# Fitting a nanobody to the charged and nonpolar surface of a recombinase-type domain

A surface that mixes charged side chains, nonpolar groups and exposed backbone asks a binder to replace several kinds of interaction with water at once. The site considered here, on a resolvase/invertase-type recombinase catalytic domain-containing protein, poses this problem across a helix bearing arginines and a glutamate, a neighbouring strand and the adjoining loops.

Target sequence: MAGVGTFEKCRKQIESGIKRRLKEGHNYIALDLPYFTKSEQSETDTYLKQLEERGFKVEISHMDSSKYGKVYW

Starting nanobody (VHH): QVQLQESGGGLVQAGGSLRLSCAASGSTDGIGSMGWYRQAPGKEREQVAGITSYGRTNYADSVKGRFTISRDNDTVYLQMNSLKPEDTAVYYCAATFQIGLGREDEYDYWGQGTQVTVSS

In silico complex, binder last:
């Protein structure tokens, strides 16, 4: 079942995870992103770009068929 | 620091059911994913099931249709139905602050394990 309202939940989880893993001395976080609707995909793309503007390096593998990625700092 | 404590293991006859529980305690705010792994004697540890904070799940092929993972905040459960002797193993709870179901090496916290023994 596709997740409803999952972008905001994912964004919050990503921010919390970054903060926690930074505190614990890690330098990246793995992302296994949920299936997105078209509108959520646009919001997701915007958020990932904002992360890059904040100084994070974002790598997304197989964006068309797989939603696995990593955010580095 | 996160501590994980499993419970619910035991001895059961083939065809029976067990429900495992795992409670996380300590600095648990923001746990992303939790999962269950198992290790039988002489075998490598394998993933049984995983669940994210937003409800995405996965299962090992050997348990699909028989086992169900569920989660209530920082407590994860594994309902095991139609148990077989080959399900005999120590079952470990694991947790990560990363996003998604991840590989075993992406789980940072592990419980001590609970023994499940299925007799024929």

Residues are numbered sequentially along each chain, without an antibody numbering scheme. All structures and changes in binding are computed predictions, and none has been confirmed by measurement.

In the starting model, binder I99 in CDR3 lies against target Q13, I14, I29 and L31, and its backbone pairs with that of target A30 and D32. Binder R56 and D108 form salt bridges with target D32 and R21, respectively. Each trial mutates the current lead, initially this design, and mutations carry forward only when they improve on it.

## 1. F97L/L101K

For F97L/L101K, predicted binding to the target is lower. In the current lead, binder F97 rests against target R20, while binder L101 only grazes target D32. The variant has no reliably modelled pose, so its contacts cannot explain the loss, and neither mutation can be singled out.

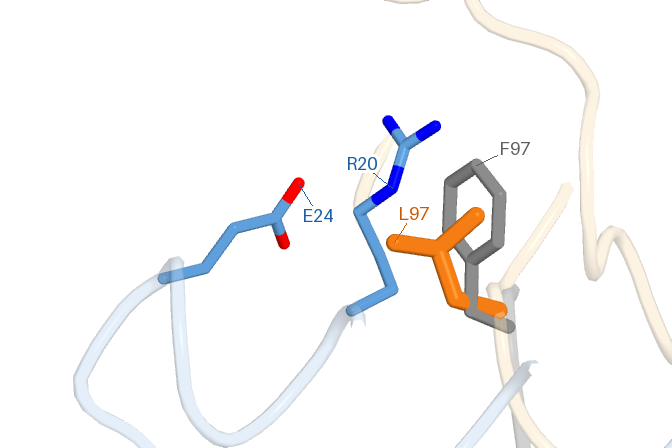
Binder mutation F97L is shown with target R20 and E24, with the old side chain gray, the new one orange and target residues blue. Only one of the repeated predictions is pictured each time, with dashes for its possible hydrogen bonds; some don't hold up in repeat predictions, and the text doesn't count them.

## 2. Y54M/F97E

The computed reading of Y54M/F97E is a probable loss in affinity. Binder Y54 lies against target C10 and P34 and hydrogen-bonds to the backbone of target D32. The pair removes both this ring and the one beside target R20, leaving no dependable pose. Glutamate might be expected to suit a nearby arginine, but no net benefit appears.

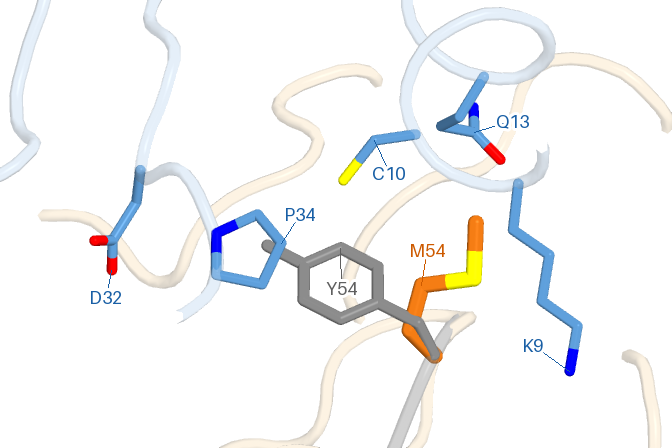
Y54M is overlaid on the earlier pose, with target K9, C10, Q13, D32 and P34.

## 3. Y54H/D108W

With Y54H/D108W, the predicted affinity for the target falls. Histidine offers a smaller, more polar ring to target C10 and P34, and tryptophan cannot keep the salt bridge to target R21. Either change could contribute, although the variant's placement is too uncertain to tell.

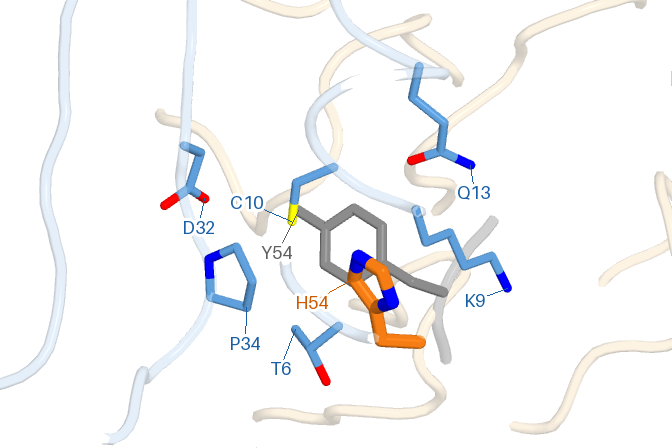
Y54H is shown with target T6, K9, C10, Q13, D32 and P34.

## 4. Q98N

As far as modelled binding goes, Q98N is beneficial, and the variant becomes the current lead. Binder Q98 touches target R21, I29 and A30 and hydrogen-bonds to the A30 backbone. Asparagine, one methylene shorter, keeps all of these except the I29 contact. It may supply the same hydrogen bond with less flexibility to lose on binding, though the contacts alone do not explain the gain.

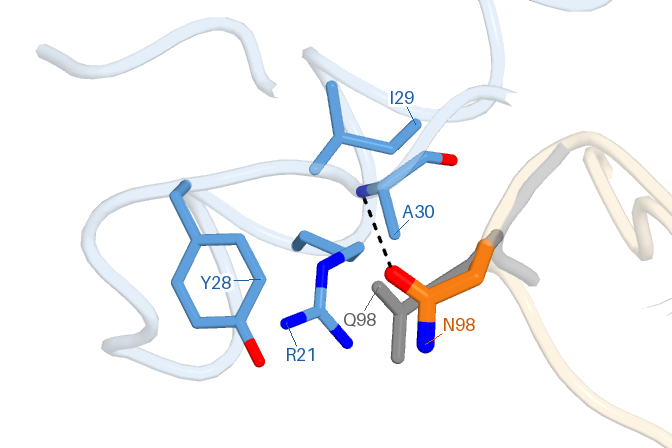
Q98N is shown with target R21, Y28, I29 and A30.

## 5. F97Q

When F97Q is tried, binding drops sharply according to the model. In the current lead, binder F97 lies against both target R20 and R21, whereas the glutamine variant cannot be placed with confidence. This isolated change suggests that a flexible amide is a poor substitute for a ring beside these arginines.

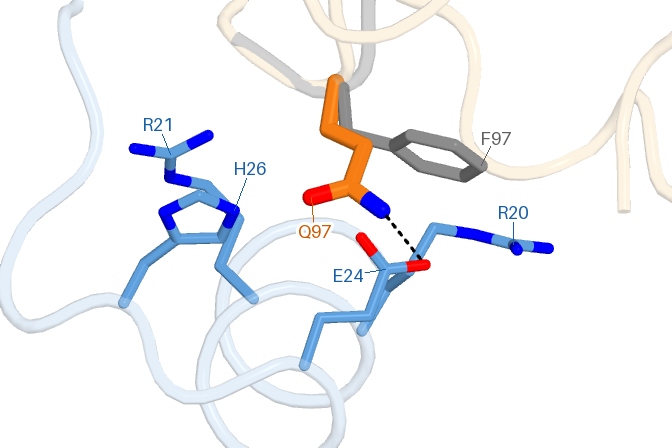
F97Q is shown with target R20, R21, E24 and H26.

## 6. R56H/G100R

The binder with R56H/G100R is expected to bind less avidly than the current lead. Binder position 56 trades its salt bridge with target D32 for contact with target P34. Where binder G100 only brushes D32, arginine lies against target A30 and D32 and hydrogen-bonds to the backbone of target G69, but also approaches target K70. Repulsion between these positive charges and the lost salt bridge may outweigh the added contacts.

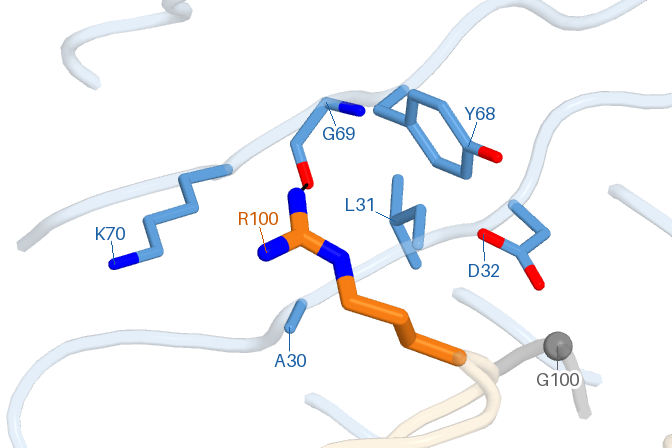
G100R is shown with target A30, L31, D32, Y68, G69 and K70.

## 7. G100M/Y109D

For G100M/Y109D, computed binding is far lower. Methionine adds bulk near target D32, while aspartate replaces a tyrosine that hydrogen-bonds to target E24. Repulsion between the new carboxylate and E24 is plausible, but no trustworthy pose is available to support it.

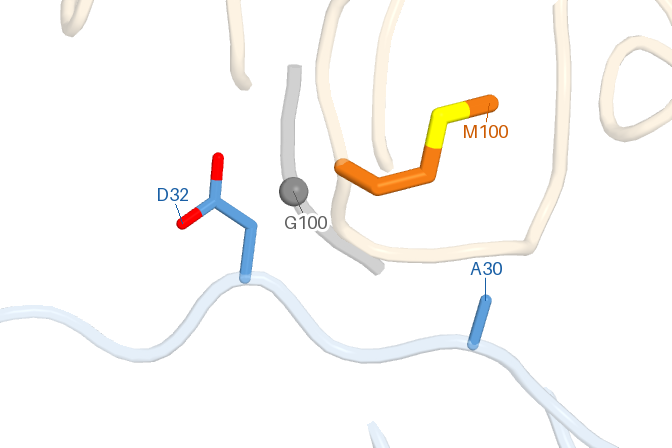
G100M is shown with target A30 and D32.

## 8. Y54F

The prediction for Y54F is probably no real difference in affinity, so the current lead keeps tyrosine. Without the hydroxyl, the hydrogen bond to the target D32 backbone disappears. The ring still meets target C10 and P34 and adds M1 and K9, suggesting that the bond is dispensable or offset by the extra packing.

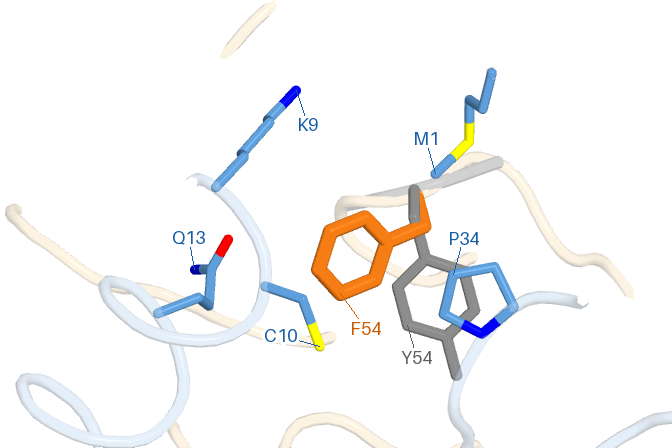
Y54F is shown with target M1, K9, C10, Q13 and P34, the old binder overlaid on the new pose.

## 9. G100N

With G100N, the modelled affinity falls. Asparagine makes only glancing contact with target A30 and D32, and binder R103 gains contact with target Y68, so the contacts offer no clear cause. Since the arginine and methionine variants also lose, the loop may need glycine's small size or backbone freedom here.

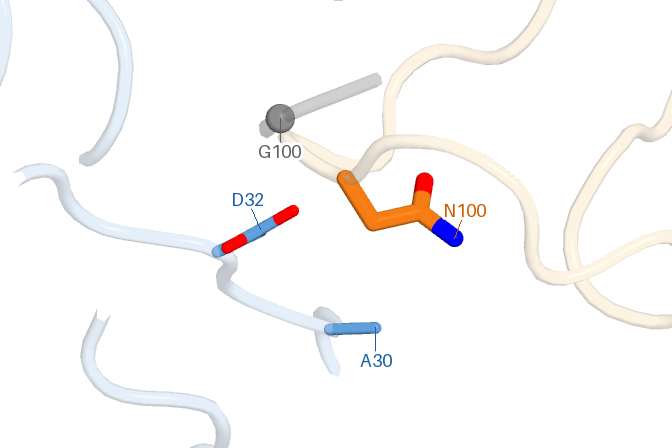
G100N is shown with target A30 and D32.

## 10. S27E/Y109Q

In terms of predicted binding, S27E/Y109Q is strongly detrimental. Binder S27 in CDR1 has a backbone hydrogen bond with target R20, and binder Y109 bonds to target E24. Glutamine can donate a hydrogen bond but lacks tyrosine's reach and rigidity. With two mutations and no settled pose, the cause remains open.

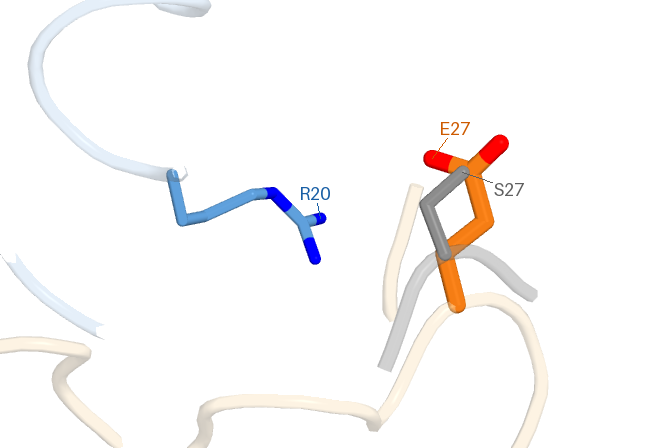
S27E is shown with target R20.

## 11. G30Q/N98W

On trying G30Q/N98W, computed binding drops steeply. Binder G30 only skims target S16, whereas binder N98 fits against target R21 and A30 and bonds to the A30 backbone. Both replacements add bulk, and tryptophan also removes the amide. Crowding is a reasonable inference, although no reliable pose emerges.

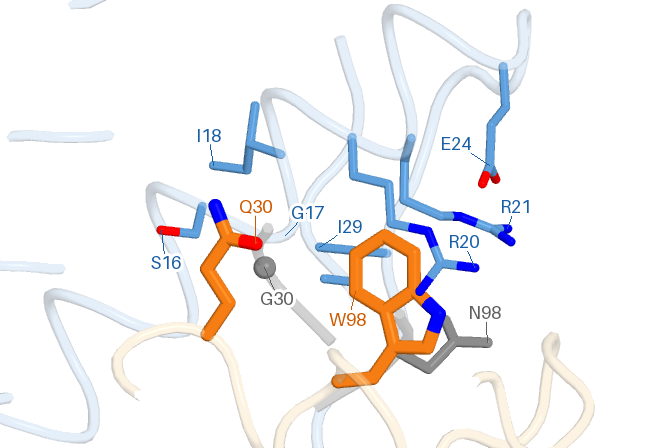
N98W and G30Q are shown with target S16, G17, I18, R20, R21, E24 and I29.

## 12. Y54F/E106D

The binder with Y54F/E106D is predicted to bind more avidly than the current lead, and replaces it. Binder E106 scarcely reaches target A30, but D106 lies against target A30 and Y68 and hydrogen-bonds to the latter. Binder F54 exchanges the tyrosine's contacts for target M1.

Elsewhere, binder D29 and G102 gain backbone hydrogen bonds to target R20 and D32, respectively, binder R103 meets target Y68, and binder R56 loses its salt bridge. Because Y54F alone is neutral, the shorter acid probably drives the gain, by itself or together with F54.

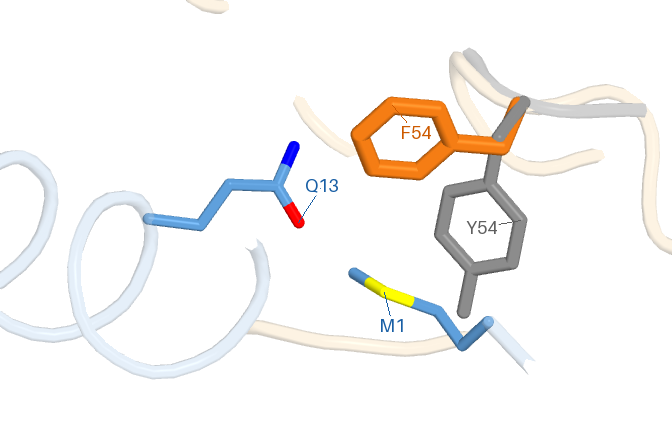
Y54F is shown with target M1 and Q13, the old binder overlaid on the new pose.

## 13. Y109P

For Y109P, predicted binding is much lower. Proline loses the hydrogen bond to target E24 and finds no lasting contact. The binder shifts, losing backbone bonds from its D29 to target R20 and from its I99 and G102 to target D32. New contacts from binder I31 to target Q13 and from binder F54 to target C10 and P34 apparently fail to compensate. Proline's backbone constraint may add to the cost of removing tyrosine.

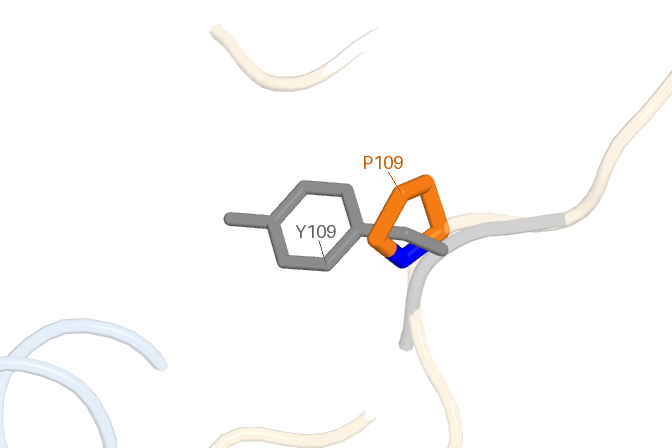
Y109P is shown with the old binder overlaid on the new pose and no target residue near enough to draw.

## 14. R103S

The computed reading of R103S is a likely loss in affinity. Binder R103 rests on target Y68, whereas serine has no stable partner. The backbone bonds from binder I99 and G102 to target D32 disappear, as does the packing of binder D106 on target A30, although binder R56 regains its salt bridge and binder F54 meets target C10. The long arginine may help seat CDR3 in this pose.

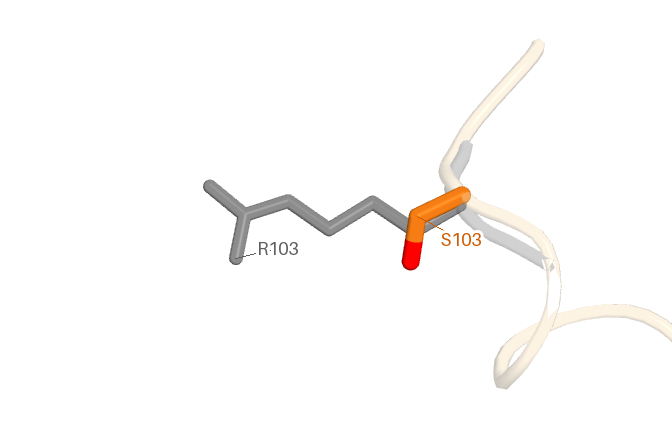
R103S is shown with the old binder overlaid on the new pose and no target residue within drawing range.

## 15. F97E/G102N

With F97E/G102N, the predicted affinity falls a long way. The pair removes the ring against target R20 and alters the glycine whose backbone bonds to target D32. No convincing pose results. Glutamate at binder position 97 again accompanies a loss, though its own share is not isolated.

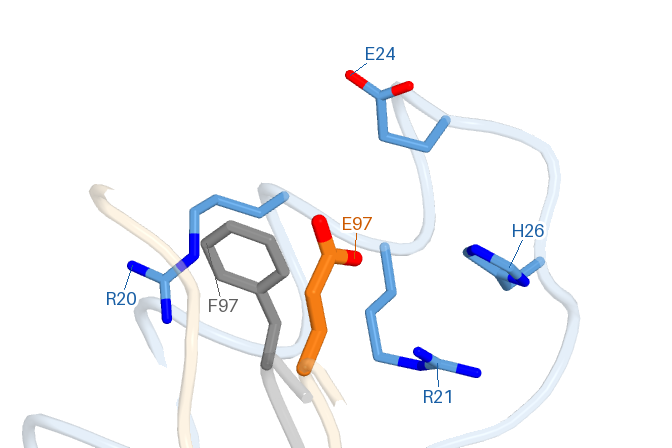
F97E is shown with target R20, R21, E24 and H26.

## 16. F97G/G102V

As far as computed binding goes, F97G/G102V is beneficial, and both mutations are kept. Binder G97 lightly touches target G17, R20, R21 and I29, while binder V102 grazes target A30 and no longer bonds to D32. In a shifted pose, binder I31 meets target R20 and forms a backbone bond to target Q13, which binder S53 also contacts. The backbone bond from binder I99 to target D32 is lost, along with the packing of binder R103 and D106 on target Y68 and A30, respectively.

Removing the side chain at binder position 97 may let CDR1 settle against the helix in a way that leucine, glutamine and glutamate do not. Valine's contribution cannot be separated.

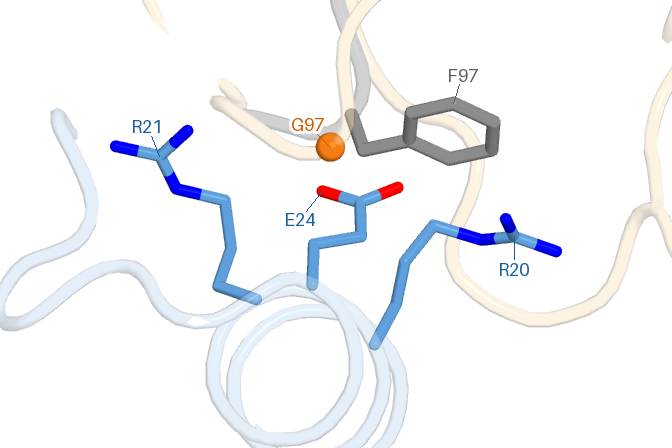
F97G is shown with target R20, R21 and E24.

## The resulting design and the preferences of the site

The best design overall carries Y54F/F97G/Q98N/G102V/E106D. It is predicted to bind far better than the start, and its interface is modelled with moderate confidence.

Final sequence: QVQLQESGGGLVQAGGSLRLSCAASGSTDGIGSMGWYRQAPGKEREQVAGITSFGRTNYADSVKGRFTISRDNDTVYLQMNSLKPEDTAVYYCAATGNIGLVREDDYDYWGQGTQVTVSS

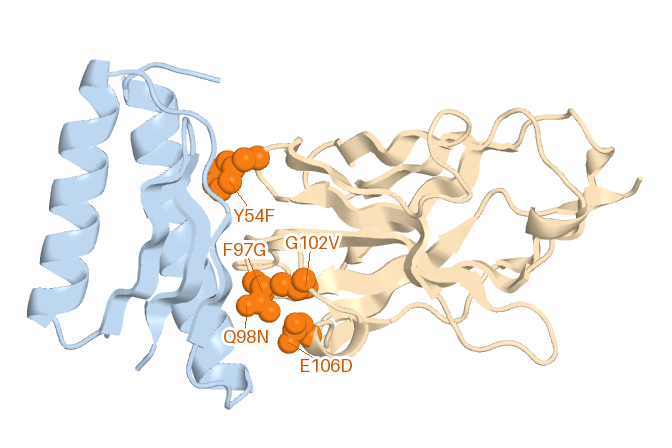
The final complex has the target in pale blue and the binder in pale orange, with side chains that differ from the start as orange spheres.

The predictions favor a compact CDR3 segment along the target strand. Binder N98 supplies a short amide to target R21 and the A30 backbone, while binder I99 and G100 pair with that same backbone. I99, which is never mutated, also provides a branched nonpolar side chain against target Q13, I14, I29 and L31.

Along the helix, the favored arrangement has binder Y109 hydrogen-bonding to target R20 and E24, binder D108 pairing with target R21 despite nearby E24, and the CDR1 backbone engaging target Q13 and R20. At the edges, the models favor phenylalanine or tyrosine at binder position 54 against target C10 and P34, arginine at 56 opposite target D32, and a short acid at 106, which finally bonds to target Y28.

Binder position 97 does well as phenylalanine, or better as glycine alongside V102, whereas designs with leucine, glutamine or glutamate there fare worse. The predictions also argue against adding a side chain at binder position 100, placing bulk at 98, shortening R103 to serine or replacing Y109, although several of these cautions rest on paired mutations.